Interviewer: What is the target, and where is the site?

Designer: It is a toxin from Bdellovibrio, possibly just one domain. The binder, an antibody Fv, sits against its strands, nearby loops and a helix. Every structure and binding effect here is computed, not measured.

Interviewer: The target sequence is: MKRINADKNRKIQRERGHSIEEVVTEGVLLDVRANPKYPKQFVEIYFFKDYVWAVVTAEDPERYITMYKSRKLKKEYGL

The starting binder is: VH: QVQLQQPGTDLVKPGASVKLSCKASGYTSTSYNMHWVKQRPGQGLEWIGNIHLVLGVTNQNEKFKNKATLTVDKSSSTAYMHLSSLTSEDSAVYYCAILDYPSLYWGQGTTLTVSS VL: DIVMTQSQKFMSTSVGDRVSVTCKASQNKEITVAWYQQKPGQSPKALIYSFSMRHSGVPDRFTGSGSGTDFTLTISDVQSEDLTEYFCEQQYGTVRTFGGGTKLEIK

Structure prediction before any mutation:
């Protein structure tokens, strides 16, 4: 499991109702996209509890940065 | 580590249809997003589309909309590509490739020959 | 629909030289670019992802660069095993497209 800032993780859980850990362990990974603005960052795209979640990751060090739901991505993946 | 099994060759007649297979195994950390790519000699690589091995959702190159249909047998982790109305232009190597973050991992390809 | 063009199908080089393979996107969109190597009789193998990131095990003589619509794979100190074919790939959303390929040949 990649590392996450503890304050950020608590904010996400509070605001989104789910943790990154739940999404990445229980969700279905749909795709991984490189971030065109930040080459060492990626977006892992999950289907979890009828939503599509974007989980932003980075390399060096490997970590989770943030997570958000996306209706746009849900539509793009035909869900 | 992921492994992709494709039949090495297939020979079919013009006007017929064919169903090419790609069986995936050993993937526990990939996206399950299986891609299909066509390669004719001298024409480079053409992305046909992809299918999610668990959810069955597809995305496809518009050029292949009426030529290729992508399906999956979820219980066996086998992706299929059905090619219809075959002509000599469909003679190519067809690769399956799975997104094994951060890049595609490629099968060895199936050489399809369309000949009378 | 984004077309990736590798304008040179063949390039001549010598062992020890520096060579640059170019790839041009038809539109300036938020794409990401990867590079693949394909040896005769083999399937493609990943070299570079996210414009410039080397895949694990790829020698540091392979360098990816570029932005906007112009992208480059540079091979410094060319080795004999590098005299093969290279493809760029772009990803935009769920769609991927490949360049037509550039084959490096001995001068």
């Amino acid at each position: 499991m990649k590392r996450i800032n503890a304050d950020k993780n608590r904010k996400i859980q509070r605001e989104r109702g789910h943790s990154i850990e739940e999404v990445v362990t229980e969700g279905v990974l749909l795709d991984v996209r490189a971030n065109p603005k930040y080459p060492k960052q990626f977006v892992e795209i999950y289907f979890f509890k009828d939503y599509v979640w974007a989980v932003v990751t980075a390399e060096d060090p490997e970590r989770y940065i943030t997570m958000y739901k996306s209706r746009k991505l849900k539509k793009e993946y035909g869900l | 580590q992921v492994q992709l099994q494709q039949p090495g060759t297939d020979l079919v007649k013009p006007g017929a249809s064919v169903k090419l297979s790609c069986k995936a195994s050993g993937y526990t950390s990939t996206s399950y997003n299986m891609h299909w790519v066509k390669q004719r000699p001298g024409q480079g690589l053409e992305w046909i589309g992809n299918i999610h091995l668990v959810l069955g959702v597809t995305n496809q190159n518009e050029k292949f909309k009426n030529k290729a249909t992508l399906t999956v047998d979820k219980s066996s982790s086998t992706a299929y590509m059905h090619l219809s109305s075959l002509t000599s232009e469909d003679s190519a190597v067809y690769y399956c490739a799975i997104l094994d973050y951060p890049s595609l991992y490629w099968g060895q390809g199936t050489t399809l020959t369309v000949s009378s | 629909d984004i077309v990736m063009t590798q304008s040179q199908k063949f390039m001549s080089t010598s062992v020890g030289d520096r060579v640059s393979v170019t790839c041009k996107a038809s539109q300036n969109k938020e794409i990401t670019v990867a590079w693949y190597q394909q040896k005769p009789g083999q399937s493609p193998k990943a070299l570079i992802y996210s414009f410039s990131m080397r895949h694990s095990g790829v020698p540091d003589r392979f360098t990816g660069s570029g932005s906007g619509t112009d992208f480059t794979l540079t091979i410094s100190d060319v080795q004999s095993e590098d005299l093969t074919e290279y493809f760029c790939e772009q990803q935009y959303g769920t769609v991927r497209t490949f360049g037509g390929g550039t084959k490096l040949e001995i001068k």

Numbering runs sequentially along each chain. H: and L: mark the binder's heavy and light chains, and unprefixed residues are the target's. True or false: H:L99Q would outperform the starting design.

Designer: True, it is predicted to bind better, and becomes the parent sequence. H:Leu99 in CDR-H3 only rests against Val32. Glutamine hydrogen-bonds to Asp31 and the Val32 backbone, suggesting that this strand rewards a polar partner.

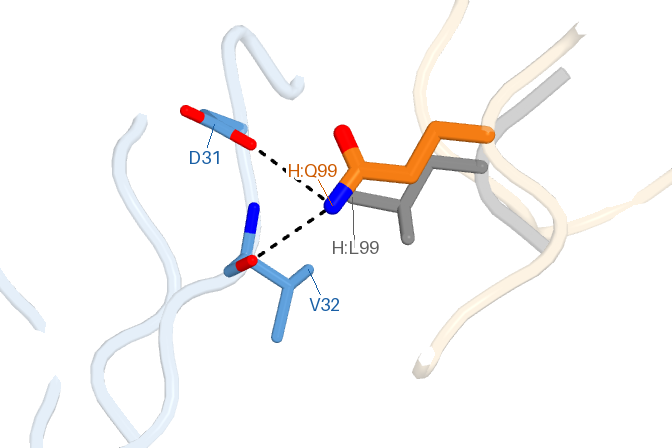
H:L99Q beside Asp31 and Val32, with the old side chain gray, the new one orange and target residues blue. Only one of the repeated predictions is pictured each time, with dashes for its possible hydrogen bonds; the discussion ignores those that don't recur across predictions.

Interviewer: Summarise the binding consequence of L:M53R.

Designer: Enhanced binding is predicted, so the mutation joins the parent sequence. L:Met53 in CDR-L2 lies against Lys40. Arginine keeps that contact and adds salt bridges to Glu59 and Asp60. These probably outweigh both the like charge of Lys40 and the loss of H:Ser31's contact with Leu29.

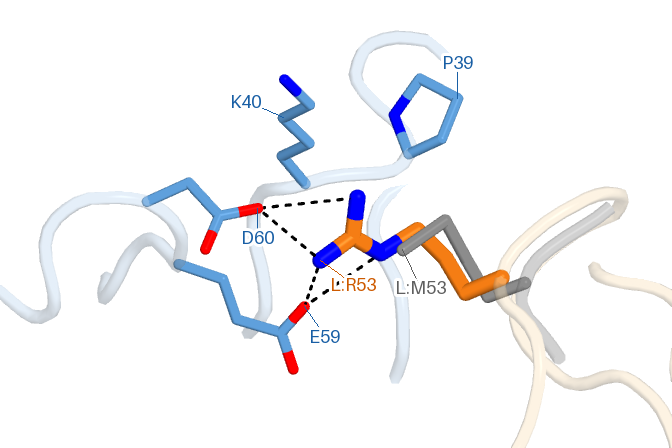
L:M53R with Pro39, Lys40, Glu59 and Asp60.

Interviewer: True or false: L:G93W would cost some binding.

Designer: True, a loss is predicted. L:Gly93 in CDR-L3 only grazes Arg33 and Glu76, whereas tryptophan leans on Lys72, Leu73 and Glu76. The added contact doesn't explain the drop, though the loop may need glycine's flexibility or small size.

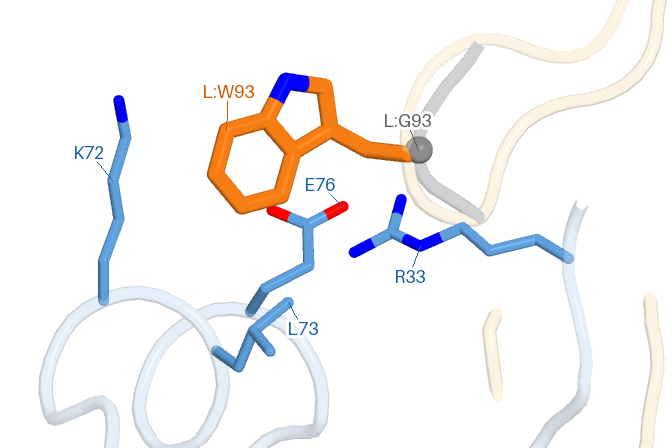
L:G93W with Arg33, Lys72, Leu73 and Glu76.

Interviewer: Should I prioritize H:Y101N?

Designer: No particular reason; predicted binding is about unchanged, so tyrosine stays. H:Tyr101 in CDR-H3 covers Val32 and Phe42. Asparagine retains only Val32, while L:Phe51 picks up Pro39. The ring seems dispensable in this parent sequence.

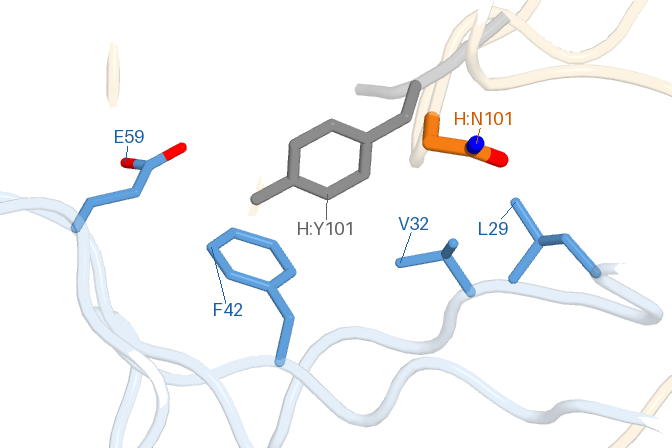
H:Y101N with Leu29, Val32, Phe42 and Glu59.

Interviewer: True or false: H:L55N would beat the parent sequence.

Designer: False, it is predicted to do far worse. H:Leu55 in CDR-H2 nestles against hydrophobic Val28 and Phe47. With asparagine, the binder adopts a different pose and this position meets Phe42 instead. Leucine may help anchor the original arrangement.

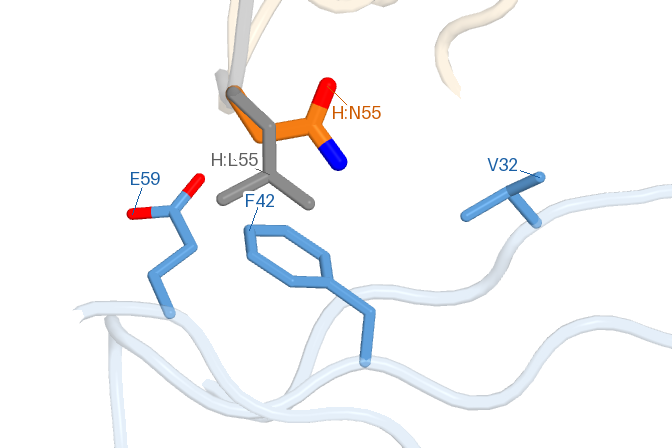
H:L55N with Val32, Phe42 and Glu59, the old binder overlaid on the new pose.

Interviewer: What does H:N59D do to binding?

Designer: It sharply reduces it in the prediction. H:Asn59 in CDR-H2 brushes Glu76 and Tyr77, but aspartate has no stable contact. H:Leu55 also loses Val28, and L:Thr94 no longer rests against Glu76. Repulsion from Glu76 is a plausible cause.

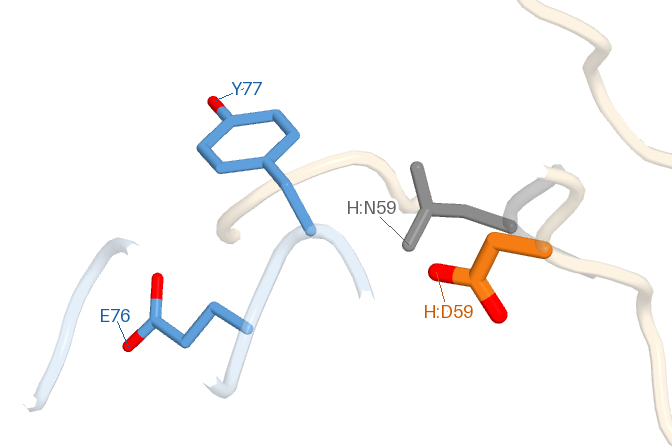
H:N59D with Glu76 and Tyr77.

Interviewer: True or false: H:N33V would give up some binding.

Designer: True, predicted binding falls. H:Asn33 in CDR-H1 hydrogen-bonds to the Leu30 backbone. Valine's side chain cannot form that bond and hardly reaches Leu30, which probably contributes to the loss.

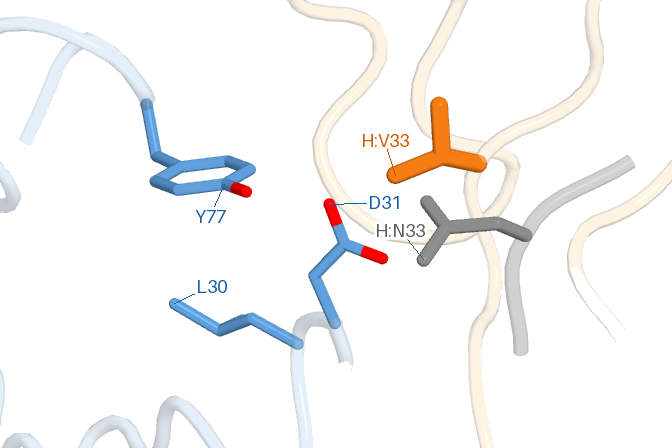
H:N33V with Leu30, Asp31 and Tyr77.

Interviewer: Does L:T94D deserve priority?

Designer: No, predicted binding falls steeply. L:Thr94 in CDR-L3 sits against Glu76 and Tyr77, with a backbone hydrogen bond to Glu76. Aspartate gives these up and puts a negative charge near Glu76, again suggesting repulsion. Elsewhere, L:Phe51 gains Pro39 and H:Leu55 loses Phe47.

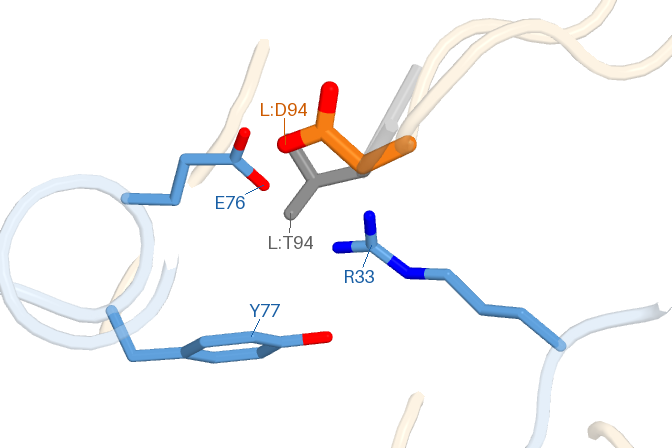
L:T94D with Arg33, Glu76 and Tyr77.

Interviewer: True or false: H:L55W would outperform the parent sequence.

Designer: False, it is expected to fall far short. Tryptophan keeps leucine's contact with Val28 but not Phe47, and L:Thr94's backbone bond to Glu76 disappears. Hydrophobicity alone seems insufficient; shape probably matters too.

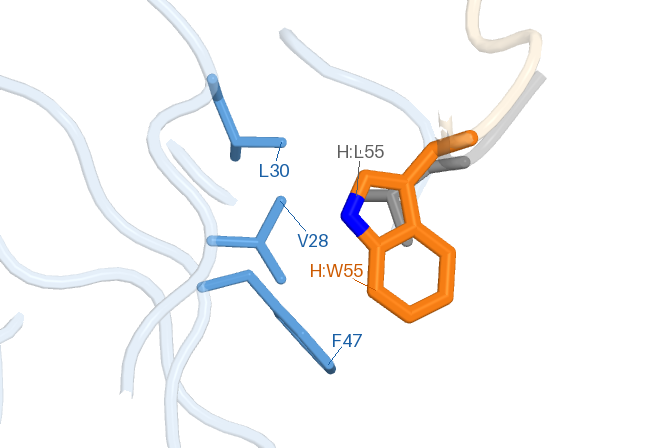
H:L55W with Val28, Leu30 and Phe47.

Interviewer: Summarise the effect of H:L55H on binding.

Designer: Greatly reduced binding is predicted. Histidine touches Val28 and Leu30 rather than Val28 and Phe47. Every replacement so far loses Phe47, suggesting that leucine's branched, nonpolar shape fits this patch better than an amide or a ring.

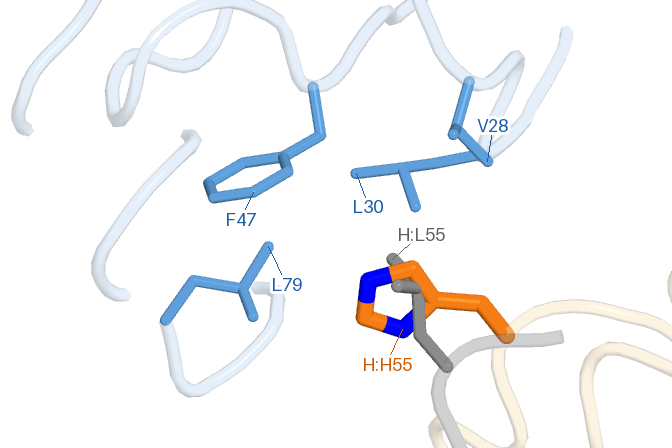
H:L55H with Val28, Leu30, Phe47 and Leu79.

Interviewer: True or false: L:Q91N would cost some binding.

Designer: True, it is modelled as weaker. L:Gln91 in CDR-L3 just reaches Asp31 and Arg33. Asparagine, one carbon shorter, makes no lasting contact. Reach may matter, although such faint contacts explain little.

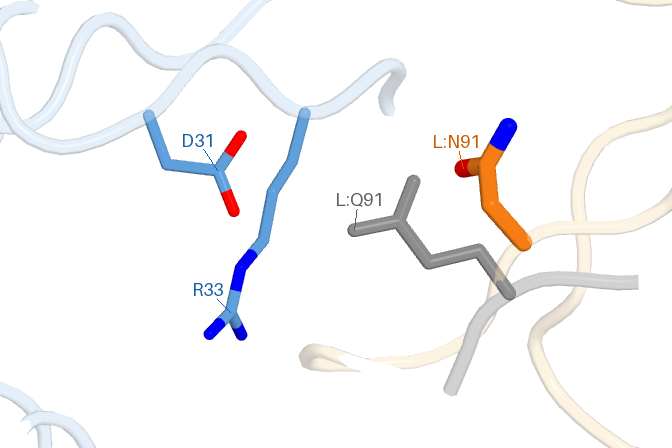
L:Q91N with Asp31 and Arg33.

Interviewer: Should I put H:V57I high on my list?

Designer: No particular reason; predicted binding stays about level, so valine remains. H:Val57 in CDR-H2 skims Tyr77 and Leu79. The larger isoleucine settles against Leu79, but H:Leu55 loses Phe47, and the effects may cancel.

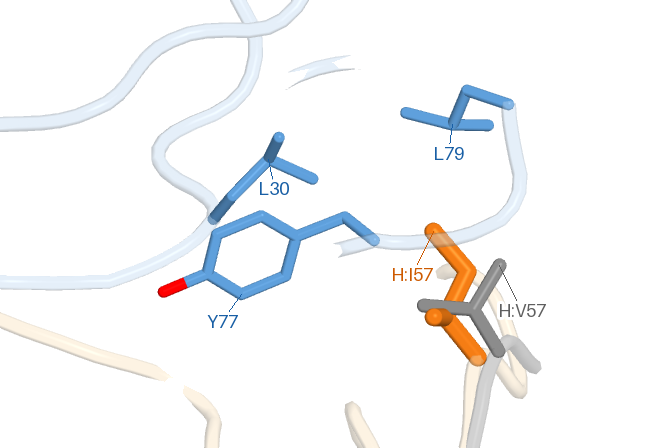
H:V57I with Leu30, Tyr77 and Leu79.

Interviewer: True or false: H:P102T would beat the parent sequence.

Designer: True, it is predicted to bind better and is carried forward. H:Pro102 in CDR-H3 has no consistent contact in the parent sequence, whereas threonine sits against Val32 and Phe42. Neighbouring H:Tyr101 gains contact and a hydrogen bond with Glu44, though L:Thr94 loses its backbone bond to Glu76. Removing proline's constraint may let the loop settle closer.

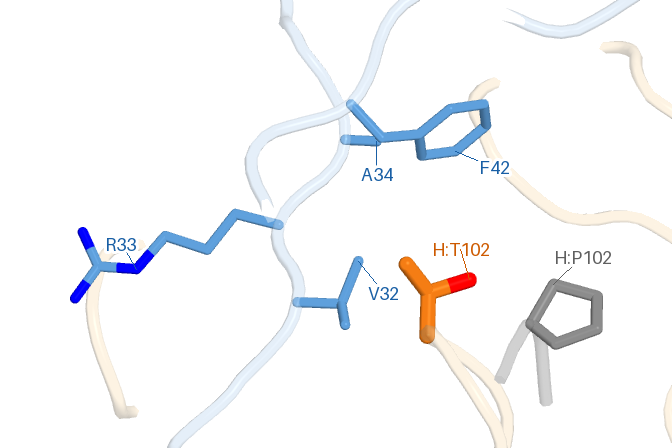
H:P102T with Val32, Arg33, Ala34 and Phe42.

Interviewer: What is the binding consequence of H:N33H?

Designer: Much weaker predicted binding. Histidine preserves asparagine's hydrogen bond to the Leu30 backbone and adds contact with Asp31, while H:Ser31 regains Leu29. The contacts don't account for this round. Taken with valine, it suggests the position needs a side chain that is both polar and compact.

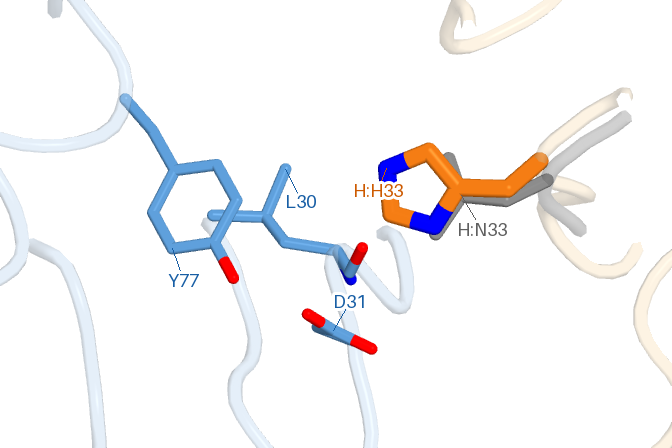
H:N33H with Leu30, Asp31 and Tyr77.

Interviewer: True or false: L:Y92H would sacrifice some binding.

Designer: False; predicted binding is roughly retained, and the parent sequence stands. Neither L:Tyr92 in CDR-L3 nor histidine engages the target consistently, which fits the tie.

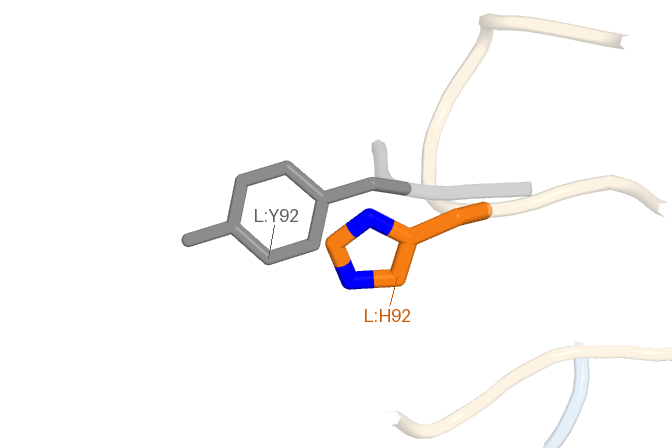
L:Y92H, with no target residue near enough to draw.

Interviewer: Which design comes out best overall?

Designer: The one combining H:L99Q, L:M53R and H:P102T. It is predicted to bind far better than the start, with a confidently modelled interface. Its sequence is: VH: QVQLQQPGTDLVKPGASVKLSCKASGYTSTSYNMHWVKQRPGQGLEWIGNIHLVLGVTNQNEKFKNKATLTVDKSSSTAYMHLSSLTSEDSAVYYCAIQDYTSLYWGQGTTLTVSS VL: DIVMTQSQKFMSTSVGDRVSVTCKASQNKEITVAWYQQKPGQSPKALIYSFSRRHSGVPDRFTGSGSGTDFTLTISDVQSEDLTEYFCEQQYGTVRTFGGGTKLEIK

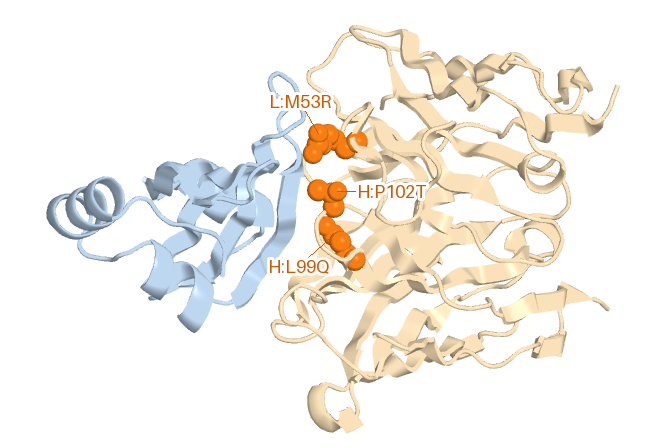
The final complex, with the target pale blue, the binder pale orange and side chains changed from the start as orange spheres.

Interviewer: So what does this target want from a binder?

Designer: The predictions favor polar partners along the strand from Leu29 to Asp31: H:His52 and compact H:Asn33 bond to its backbone, and H:Gln99 to Asp31. Beside it, they favor leucine at H:55 against Val28, Leu30 and Phe47, with valine or isoleucine at H:57 near Leu79.

They also favor threonine at H:102 against Val32 and Phe42, and positive L:Arg53 facing Glu59 and Asp60. In the final model H:Tyr101 hydrogen-bonds to Glu44 and Thr57, so its earlier tie with asparagine may no longer hold. L:Thr94 rests on Tyr77.

They disfavor negative charge near Glu76 at H:59 or L:94, an amide or ring at H:55, valine or histidine at H:33, tryptophan at L:93 and a shortened L:Gln91. Extra contact alone does not ensure better predicted binding.